An isoleucine sits at the heart of this site, on a helix near the point where the chain passes through a loop into a strand. The target is an ASCH domain-containing protein from Chloroflexota, possibly one domain of a longer protein, and the binder is a nanobody. All structures and binding changes described here are computed predictions, not experimental observations.

Target sequence: MNDPVAYLDAIKLRLIASPIIAEYRIVKERATRTDGYLRVRATLVNGDSLELVEAFERGRSEIVVLDYRHQWMDAVQSRLRRRWDGAPHHPELSGFPHHVHAENEEHVIAGHPMSILAILDELERLT

Starting nanobody, numbered sequentially along the chain rather than by an antibody scheme: DVQLVESGGGLVQPGGSLRLSCAASESIFKGKVMAWYRQGPGEQRELVAVINPYGNTYYADSVKGRFTISRDNAKNMVYLLMSNLRPEDTAVYYCNRYNSTPWGQGTQVTVSS

A model of the two together, with the target as the first chain:
């Protein structure tokens, strides 16, 4: 599947179907034949908060993730549990555009592009 | 043990309304993501609407703005309110847990002038 409109719908359906999402609100969404964007704020069933941001485009046979920023906070939003970030918005970071920020750690580890779909799969394993 | 019973289908004119009901056993319904599907003549079954236990909903583009899914968690019931019906909405409508089997008998909706 490489249709940005259908991809956006698949993300929305995944959010609804997730056993760990108690509520969510779409902050911003856009999809055309060539590209799309989604920003979601969610409350997890355990009370934690999650913000999901992904920009994407039509590839030859699949969707290509252009940029992302996903952030998982505790229930009172005082402590970062994890953040996933892709470097087009961090020109000062050389070498590794894809990063994961671990809880209470300043260490940035190498990552790979993380779609909202992949984040939901990972969070369902962790919780 | 009765697992799923769809009801409320019938014959209606274009522009009309119908309300479908789905009675499910507690084991199927409680805490689960529920959905309505439909299968038109000679077509594959397709997703129509989804509702999770918290009331979040999803609709197929073909029905968005015309159909409303709802649930009553105390009664283990799922509903589909269909408004402004069109001939292309003619199908057998099925209720189930999202992405699950087996299927009930469904309820026939026929939209014809």
């Amino acid at each position: 599947m490489n249709d940005p409109v259908a991809y956006l719908d698949a993300i929305k359906l995944r959010l609804i179907a997730s056993p760990i999402i108690a509520e969510y609100r779409i902050v911003k969404e856009r999809a055309t034949r060539t590209d799309g964007y989604l920003r979601v704020r969610a409350t997890l069933v355990n009370g934690d908060s999650l913000e999901l941001v992904e920009a994407f485009e039509r590839g030859r046979s699949e969707i290509v993730v252009l940029d992302y920023r996903h952030q998982w906070m505790d229930a009172v939003q005082s402590r970062l549990r994890r953040r996933w970030d892709g470097a087009p918005h961090h020109p000062e970071l050389s070498g590794f555009p894809h990063h994961v920020h671990a809880e209470n750690e300043e260490h940035v580890i190498a990552g790979h592009p993380m779609s909202i779909l992949a984040i939901l799969d990972e969070l369902e394993r962790l919780t | 043990d009765v697992q799923l019973v769809e009801s409320g289908g019938g014959l209606v004119q274009p522009g009309g309304s119908l309300r479908l009901s789905c009675a499910a056993s507690e084991s199927i319904f409680k805490g689960k993501v529920m959905a309505w599907y439909r299968q038109g003549p000679g077509e594959q079954r397709e997703l129509v609407a989804v509702i999770n236990p918290y009331g979040n909903t999803y609709y197929a583009d073909s029905v968005k703005g015309r159909f409303t899914i709802s649930r009553d968690n105390a009664k283990n019931m799922v509903y589909l309110l269909m408004s402004n019906l069109r001939p292309e909405d003619t199908a057998v409508y099925y209720c189930n847990r999202y992405n699950s089997t087996p299927w009930g008998q469904g309820t026939q909706v026929t939209v014809s002038s």

The isoleucine is target I16. Its helix also presents D9, K12, L13 and A17, the loop carries I21, and the strand holds A22, E23 and Y24. V45 lies in another target loop nearby. The nanobody meets this surface mostly through CDR2, with additions from CDR1, CDR3 and the framework. Each trial is compared with the reference, the best design so far. Edits always refer to the binder.

## Trial 1: three CDR2 positions

The edits are Y54→R + N56→T + Y58→R. Y54 rests on target A22 and V45, N56 hydrogen-bonds to the backbone of A22 and lies against Y24, and Y58 covers D9 and L13. Predicted affinity decreases sharply, and no reliable binding pose emerges. Trading two rings for charged chains while shortening a hydrogen-bonding residue probably removes too much at once.

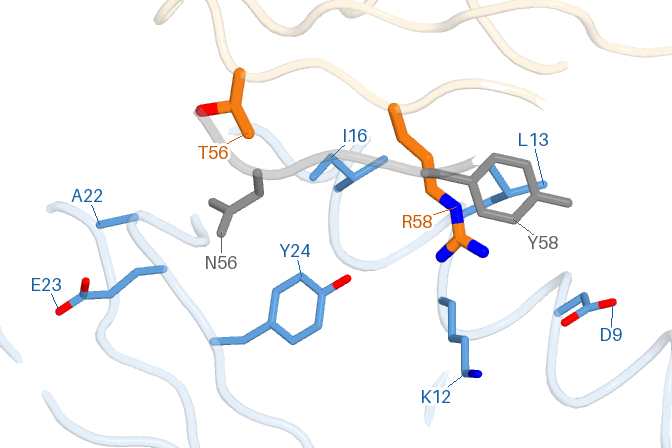
Y58→R and N56→T near target D9, L13, A22 and Y24, with old side chains in gray, new ones in orange and target residues in blue. The close-ups each come from a single predicted structure, whose polar contacts are dashed; the discussion ignores those that don't recur across predictions.

## Trial 2: the CDR2 asparagines

N52→M + N56→V replaces two amides. N52 touches target I16 and hydrogen-bonds to its backbone, while N56 bonds to the backbone of A22. The variant is expected to be a much weaker binder, and its placement is uncertain. Neither new side chain can donate a hydrogen bond, which may leave the target's backbone without partners.

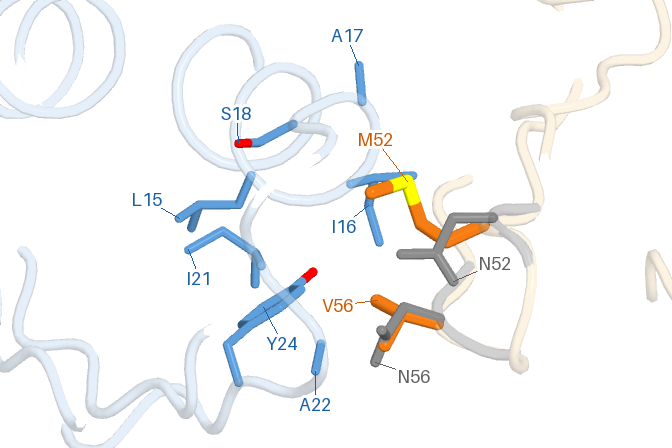
N52→M and N56→V near target I16, A22 and Y24, overlaid on the earlier design's pose.

## Trial 3: leucine and arginine

N52→L + N56→R alters the same backbone partners of target I16 and A22. This pair underperforms badly in silico and yields no dependable complex. Arginine can donate hydrogen bonds, but its reach may be too long here, and leucine offers none.

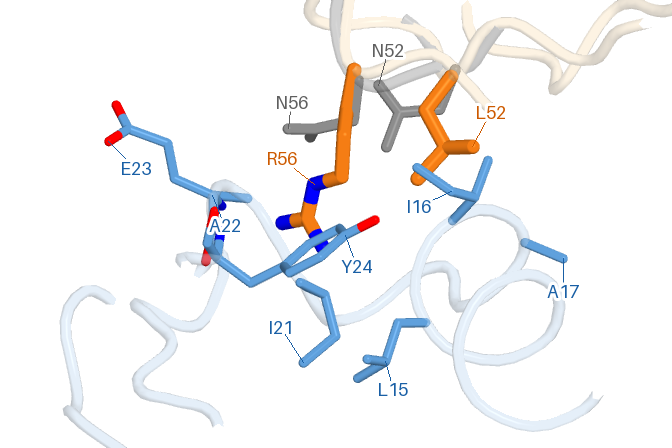
N56→R and N52→L near target I16, A22 and Y24, overlaid on the earlier design's pose.

## Trial 4: position 98

Y98→Q changes the CDR3 residue that leans on target A17. The edit is predicted to be very harmful, leaving the binding mode unresolved. A flexible polar chain is probably a poor substitute for a broad ring on this nonpolar part of the helix.

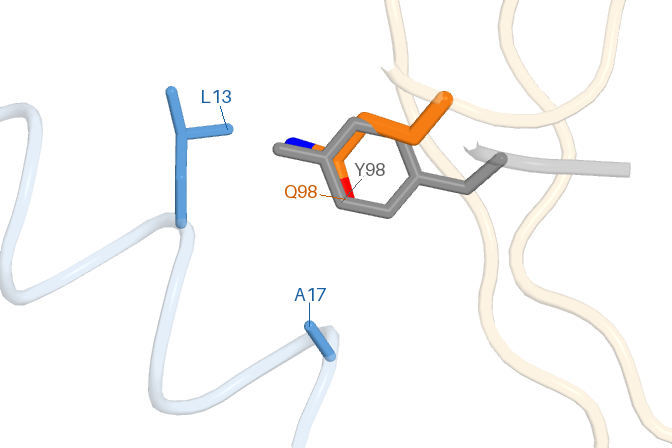
Y98→Q beside target L13 and A17.

## Trial 5: positions 57 and 98

In T57→L + Y98→F, the CDR2 threonine only grazes target I16 and Y24, and the tyrosine contacts A17. The pair is predicted to be harmless but brings no clear gain, so the reference stays. L57 remains peripheral, while F98 touches both L13 and A17. The ring at 98 therefore seems to matter more than its hydroxyl.

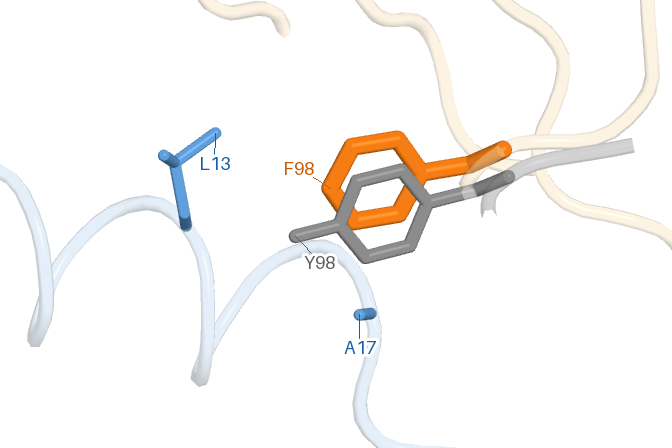
Y98→F beside target L13 and A17.

## Trial 6: along CDR2

N52→F + Y54→L + N56→K changes the residues facing target I16, A22 with V45, and A22 with Y24, respectively. Predicted affinity decreases steeply, with no trustworthy pose. Both compact amides give way to larger side chains, so crowding and lost hydrogen bonds are plausible causes. The effect of L54 cannot be separated out.

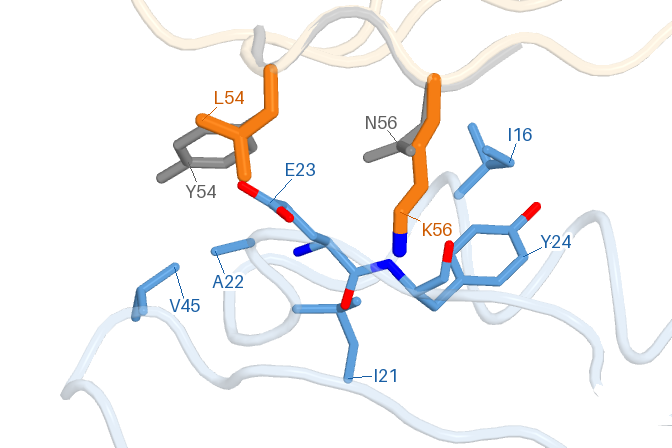
Y54→L and N56→K near target A22, Y24 and V45, overlaid on the earlier design's pose.

## Trial 7: CDR2 and CDR3 together

The edits are P53→V + N56→E + Y98→L. P53 has no lasting target contact, N56 bonds to the A22 backbone, and Y98 lies on A17. A far weaker binder is expected, and it cannot be positioned with confidence. Glutamate cannot normally donate a hydrogen bond, leucine lacks a flat face, and losing proline may loosen CDR2. Any of these could contribute.

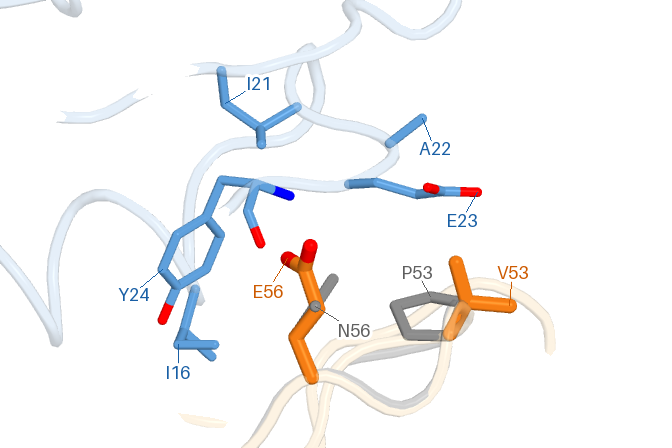
N56→E and P53→V near target A22, E23 and Y24, overlaid on the earlier design's pose.

## Trial 8: positions 54, 58 and 99

Y54→R + Y58→F + N99→E changes the ring on target A22 and V45, the ring on D9 and L13, and a CDR3 residue with no steady contact. Predicted affinity increases, and all three edits enter the reference.

R54 keeps contact with A22 and hydrogen-bonds to the backbone of S18 and I21. F58 touches K12 as well as D9 and L13, while E99 stays clear of the target. Phenylalanine may suit the nonpolar surface formed by L13 and the stem of K12, but this trial cannot apportion credit.

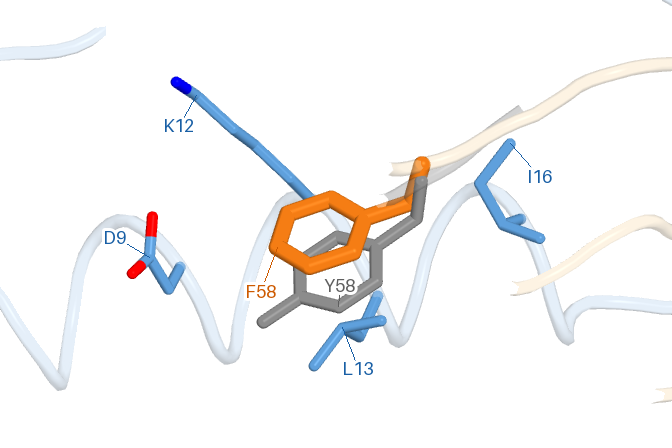
Y58→F against target D9, K12, L13 and I16.

## Trial 9: position 33

V33→Y enlarges a CDR1 residue that contacts target A17 in the starting design. The variant underperforms the reference by a wide margin in silico, and no convincing pose is found. Valine sits close to the helix, where a tyrosine ring probably has too little room.

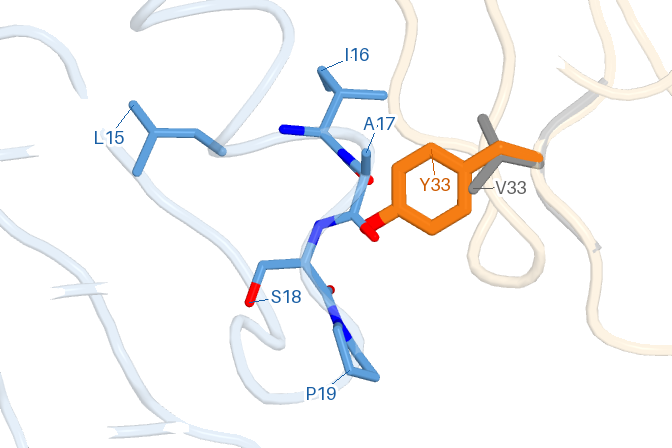
V33→Y near target I16, A17 and S18, overlaid on the earlier design's pose.

## Trial 10: all three CDRs

The edits are V33→F + R54→P + Y98→N. V33 lies by target A17, R54 bonds to the backbone of S18 and I21, and Y98 now covers L13 and A17. The combination is predicted to be severely harmful, with an undetermined pose. It adds bulk at 33 and removes the ring at 98, echoing trials 9 and 4, so proline need not be the cause.

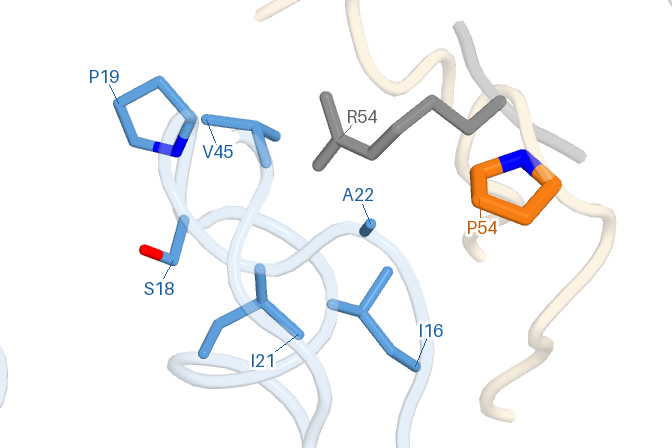
R54→P near target S18, I21, A22 and V45.

## Trial 11: position 58

F58→L replaces the ring spanning target D9, K12 and L13. The variant is expected to be a weaker binder. L58 retains K12 and L13 but no longer reaches D9, and binder V50 loses its contact with L13. Leucine is also hydrophobic, so the likely shortfall is in size and shape.

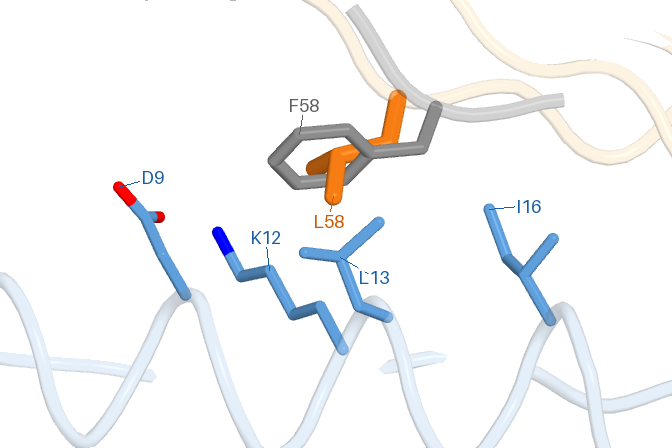
F58→L against target D9, K12, L13 and I16.

## Trial 12: positions 56 to 58

Next comes N56→G + T57→D + F58→L. In this reference N56 rests on target I16, T57 brushes it, and F58 spans D9, K12 and L13. Predicted affinity decreases. G56 and D57 hardly meet I16, and L58 again misses D9. F58→L alone gives a broadly similar loss, so the other edits show no clear effect. N56 has no side-chain bond to the strand to lose in this reference, which may soften its removal.

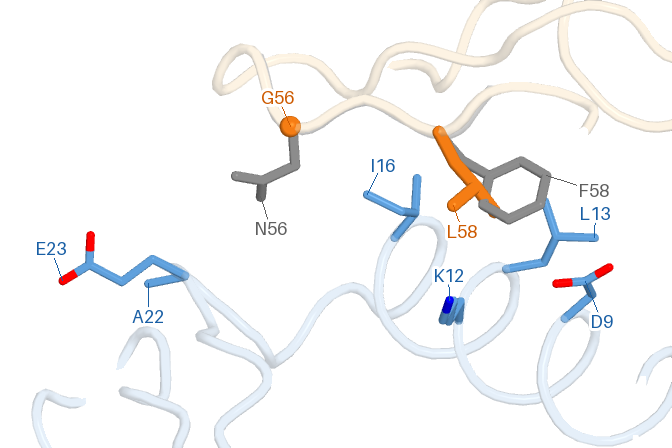
F58→L and N56→G near target D9, K12, L13, I16 and A22.

## Trial 13: valine in CDR3

Y98→V shortens the residue lying across target L13 and A17. It is predicted to be strongly harmful, and the complex becomes uncertain. As with glutamine, the ring is gone, and the result suggests that a small hydrophobic side chain cannot cover the same surface.

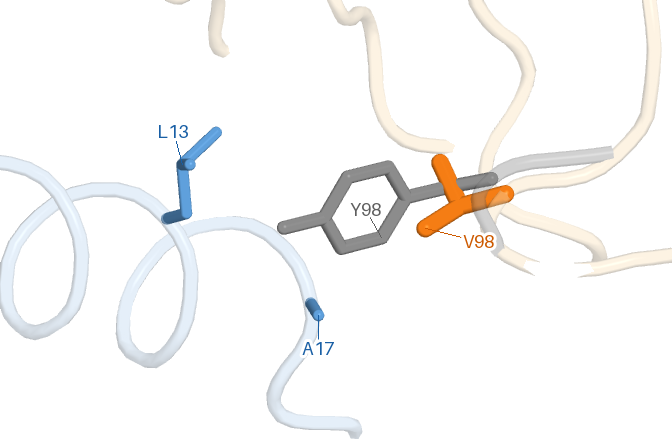
Y98→V beside target L13 and A17, overlaid on the earlier design's pose.

## Trial 14: position 54

R54→Y restores the starting residue in place of an arginine that touches target A22 and bonds to the backbone of S18 and I21. The variant outperforms the reference in silico and replaces it.

Y54 lies on A22 and V45. The arginine's hydrogen bonds disappear, as do binder N52's bond to I16 and binder V50's contact with L13. Ring packing may be worth more here than bonds from a flexible chain. The gain in trial 8 thus probably comes from Y58→F, N99→E or both, which remain.

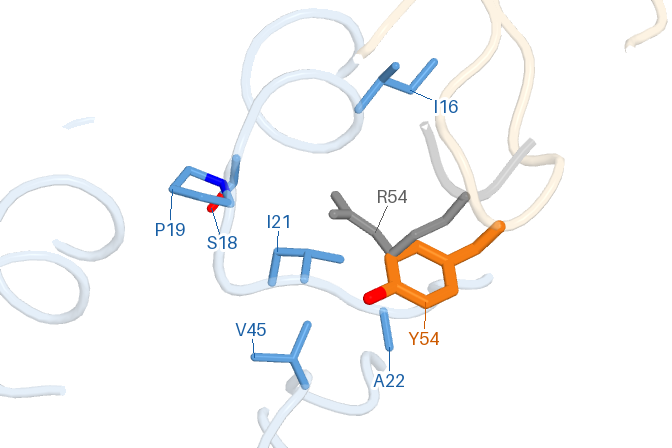
R54→Y near target S18, I21, A22 and V45.

## Trial 15: two serines

In K30→S + N52→S, the CDR1 lysine has no persistent target contact, and N52 touches target I16 without its earlier hydrogen bond. The pair is predicted to be helpful and is carried forward. S30 makes no steady contact either, and S52 only skims I16, so the contacts do not explain the gain. A smaller residue at 52 might let CDR2 settle closer, but neither edit is tested alone.

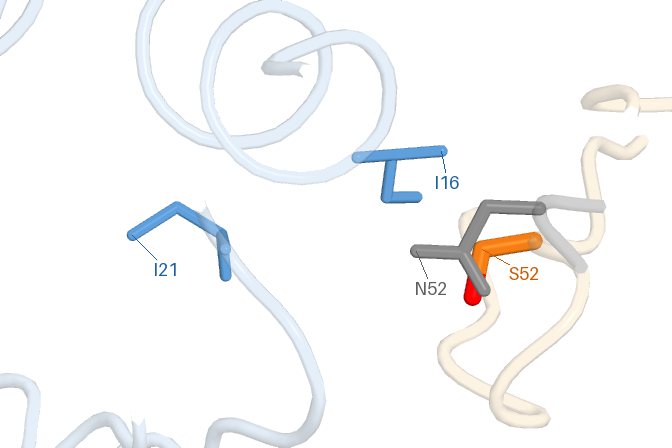
N52→S near target I16 and I21.

## Trial 16: positions 54, 58 and 99 again

Y54→G + F58→L + E99→N changes the ring on target A22, the ring on D9, K12 and L13, and a residue away from the interface. The design underperforms heavily in silico.

G54 scarcely reaches A22 and E23, L58 loses D9, and N99 has no steady contact. Binder N56 also loses its bond to the A22 backbone. Framework K64 moves from an unfavorable position near target K12 into a salt bridge with D9, but this apparently cannot offset the lost packing and hydrogen bonding.

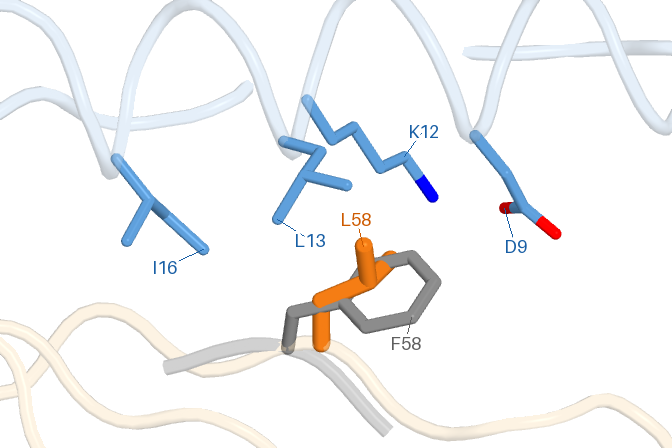
F58→L beside target D9, K12, L13 and I16.

## Trial 17: two histidines

Y54→H + N56→H replaces the ring on target A22 and the amide that now bonds to the backbone of both A22 and Y24. This variant is expected to be a substantially weaker binder. H54 makes only glancing contact with I21 and A22, and H56 lies against E23 and Y24 without the backbone bonds. Histidine seems to reproduce neither tyrosine's coverage nor asparagine's bonding geometry.

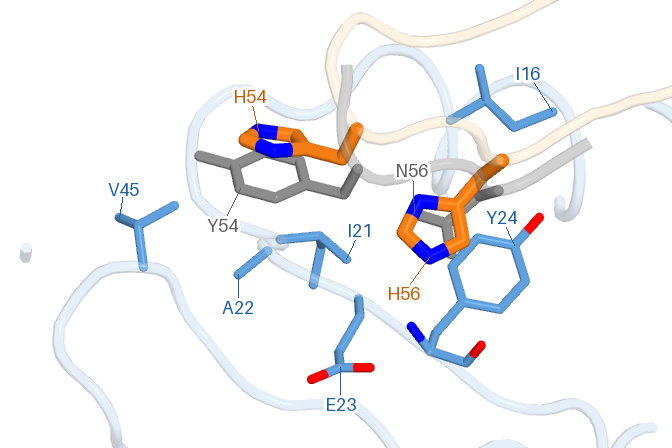
N56→H and Y54→H near target I21, A22, E23 and Y24.

## Trial 18: position 52

S52→I changes a residue that lightly touches target I16. Predicted affinity decreases greatly, and no credible pose remains. A branched hydrophobic chain probably crowds this spot or buries the target's backbone without a partner. That reading also fits the earlier variants containing methionine, leucine or phenylalanine here.

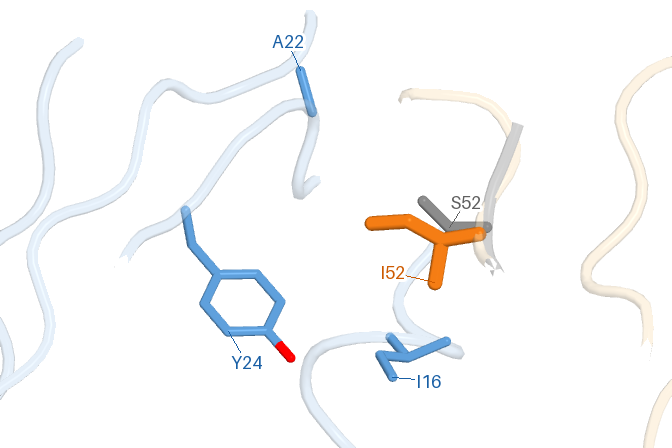
S52→I near target I16, A22 and Y24, overlaid on the earlier design's pose.

## The resulting design

The best design comes from trial 15 and differs from the start by K30→S + N52→S + Y58→F + N99→E. It is expected to be a much stronger binder than the starting nanobody, and its interface is modelled with confidence.

Final sequence: DVQLVESGGGLVQPGGSLRLSCAASESIFSGKVMAWYRQGPGEQRELVAVISPYGNTFYADSVKGRFTISRDNAKNMVYLLMSNLRPEDTAVYYCNRYESTPWGQGTQVTVSS

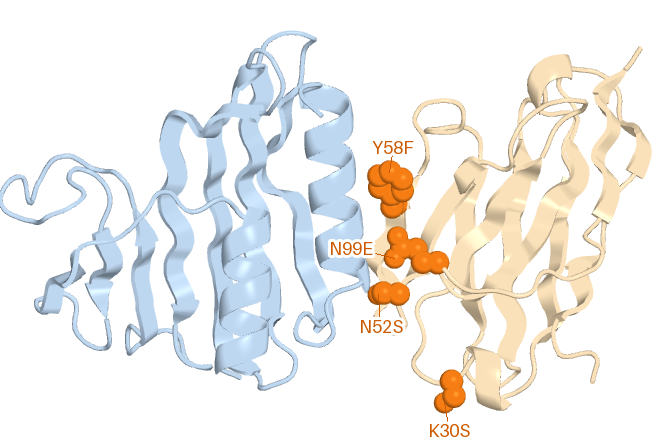
The whole final complex, with the target in pale blue, the binder in pale orange and side chains that differ from the start as orange spheres.

## What this target wants

The predictions favor broad rings over the target's helix: phenylalanine at binder 58 across D9, K12 and L13, and tyrosine or phenylalanine at 98 on L13 and A17. Compact hydrophobic residues fill in nearby, with binder V33 and V50 on I16 and framework L47 on L13. Along the target's strand, the predictions favor tyrosine at 54 on A22 and asparagine at 56, whose amide bonds to the backbone of A22 and Y24. Position 52 appears to need a small polar residue.

They disfavor aromatic bulk at 33, large hydrophobic residues at 52 and removal of the rings at 54, 58 or 98. Every variant replacing N56 also fares worse, though always with other edits present. Binder S30 and E99 make no steady contact, and their contributions are unresolved. Like charges remain close together, binder D61 by target D9 and binder K64 by target K12, and neither framework position is edited in these trials.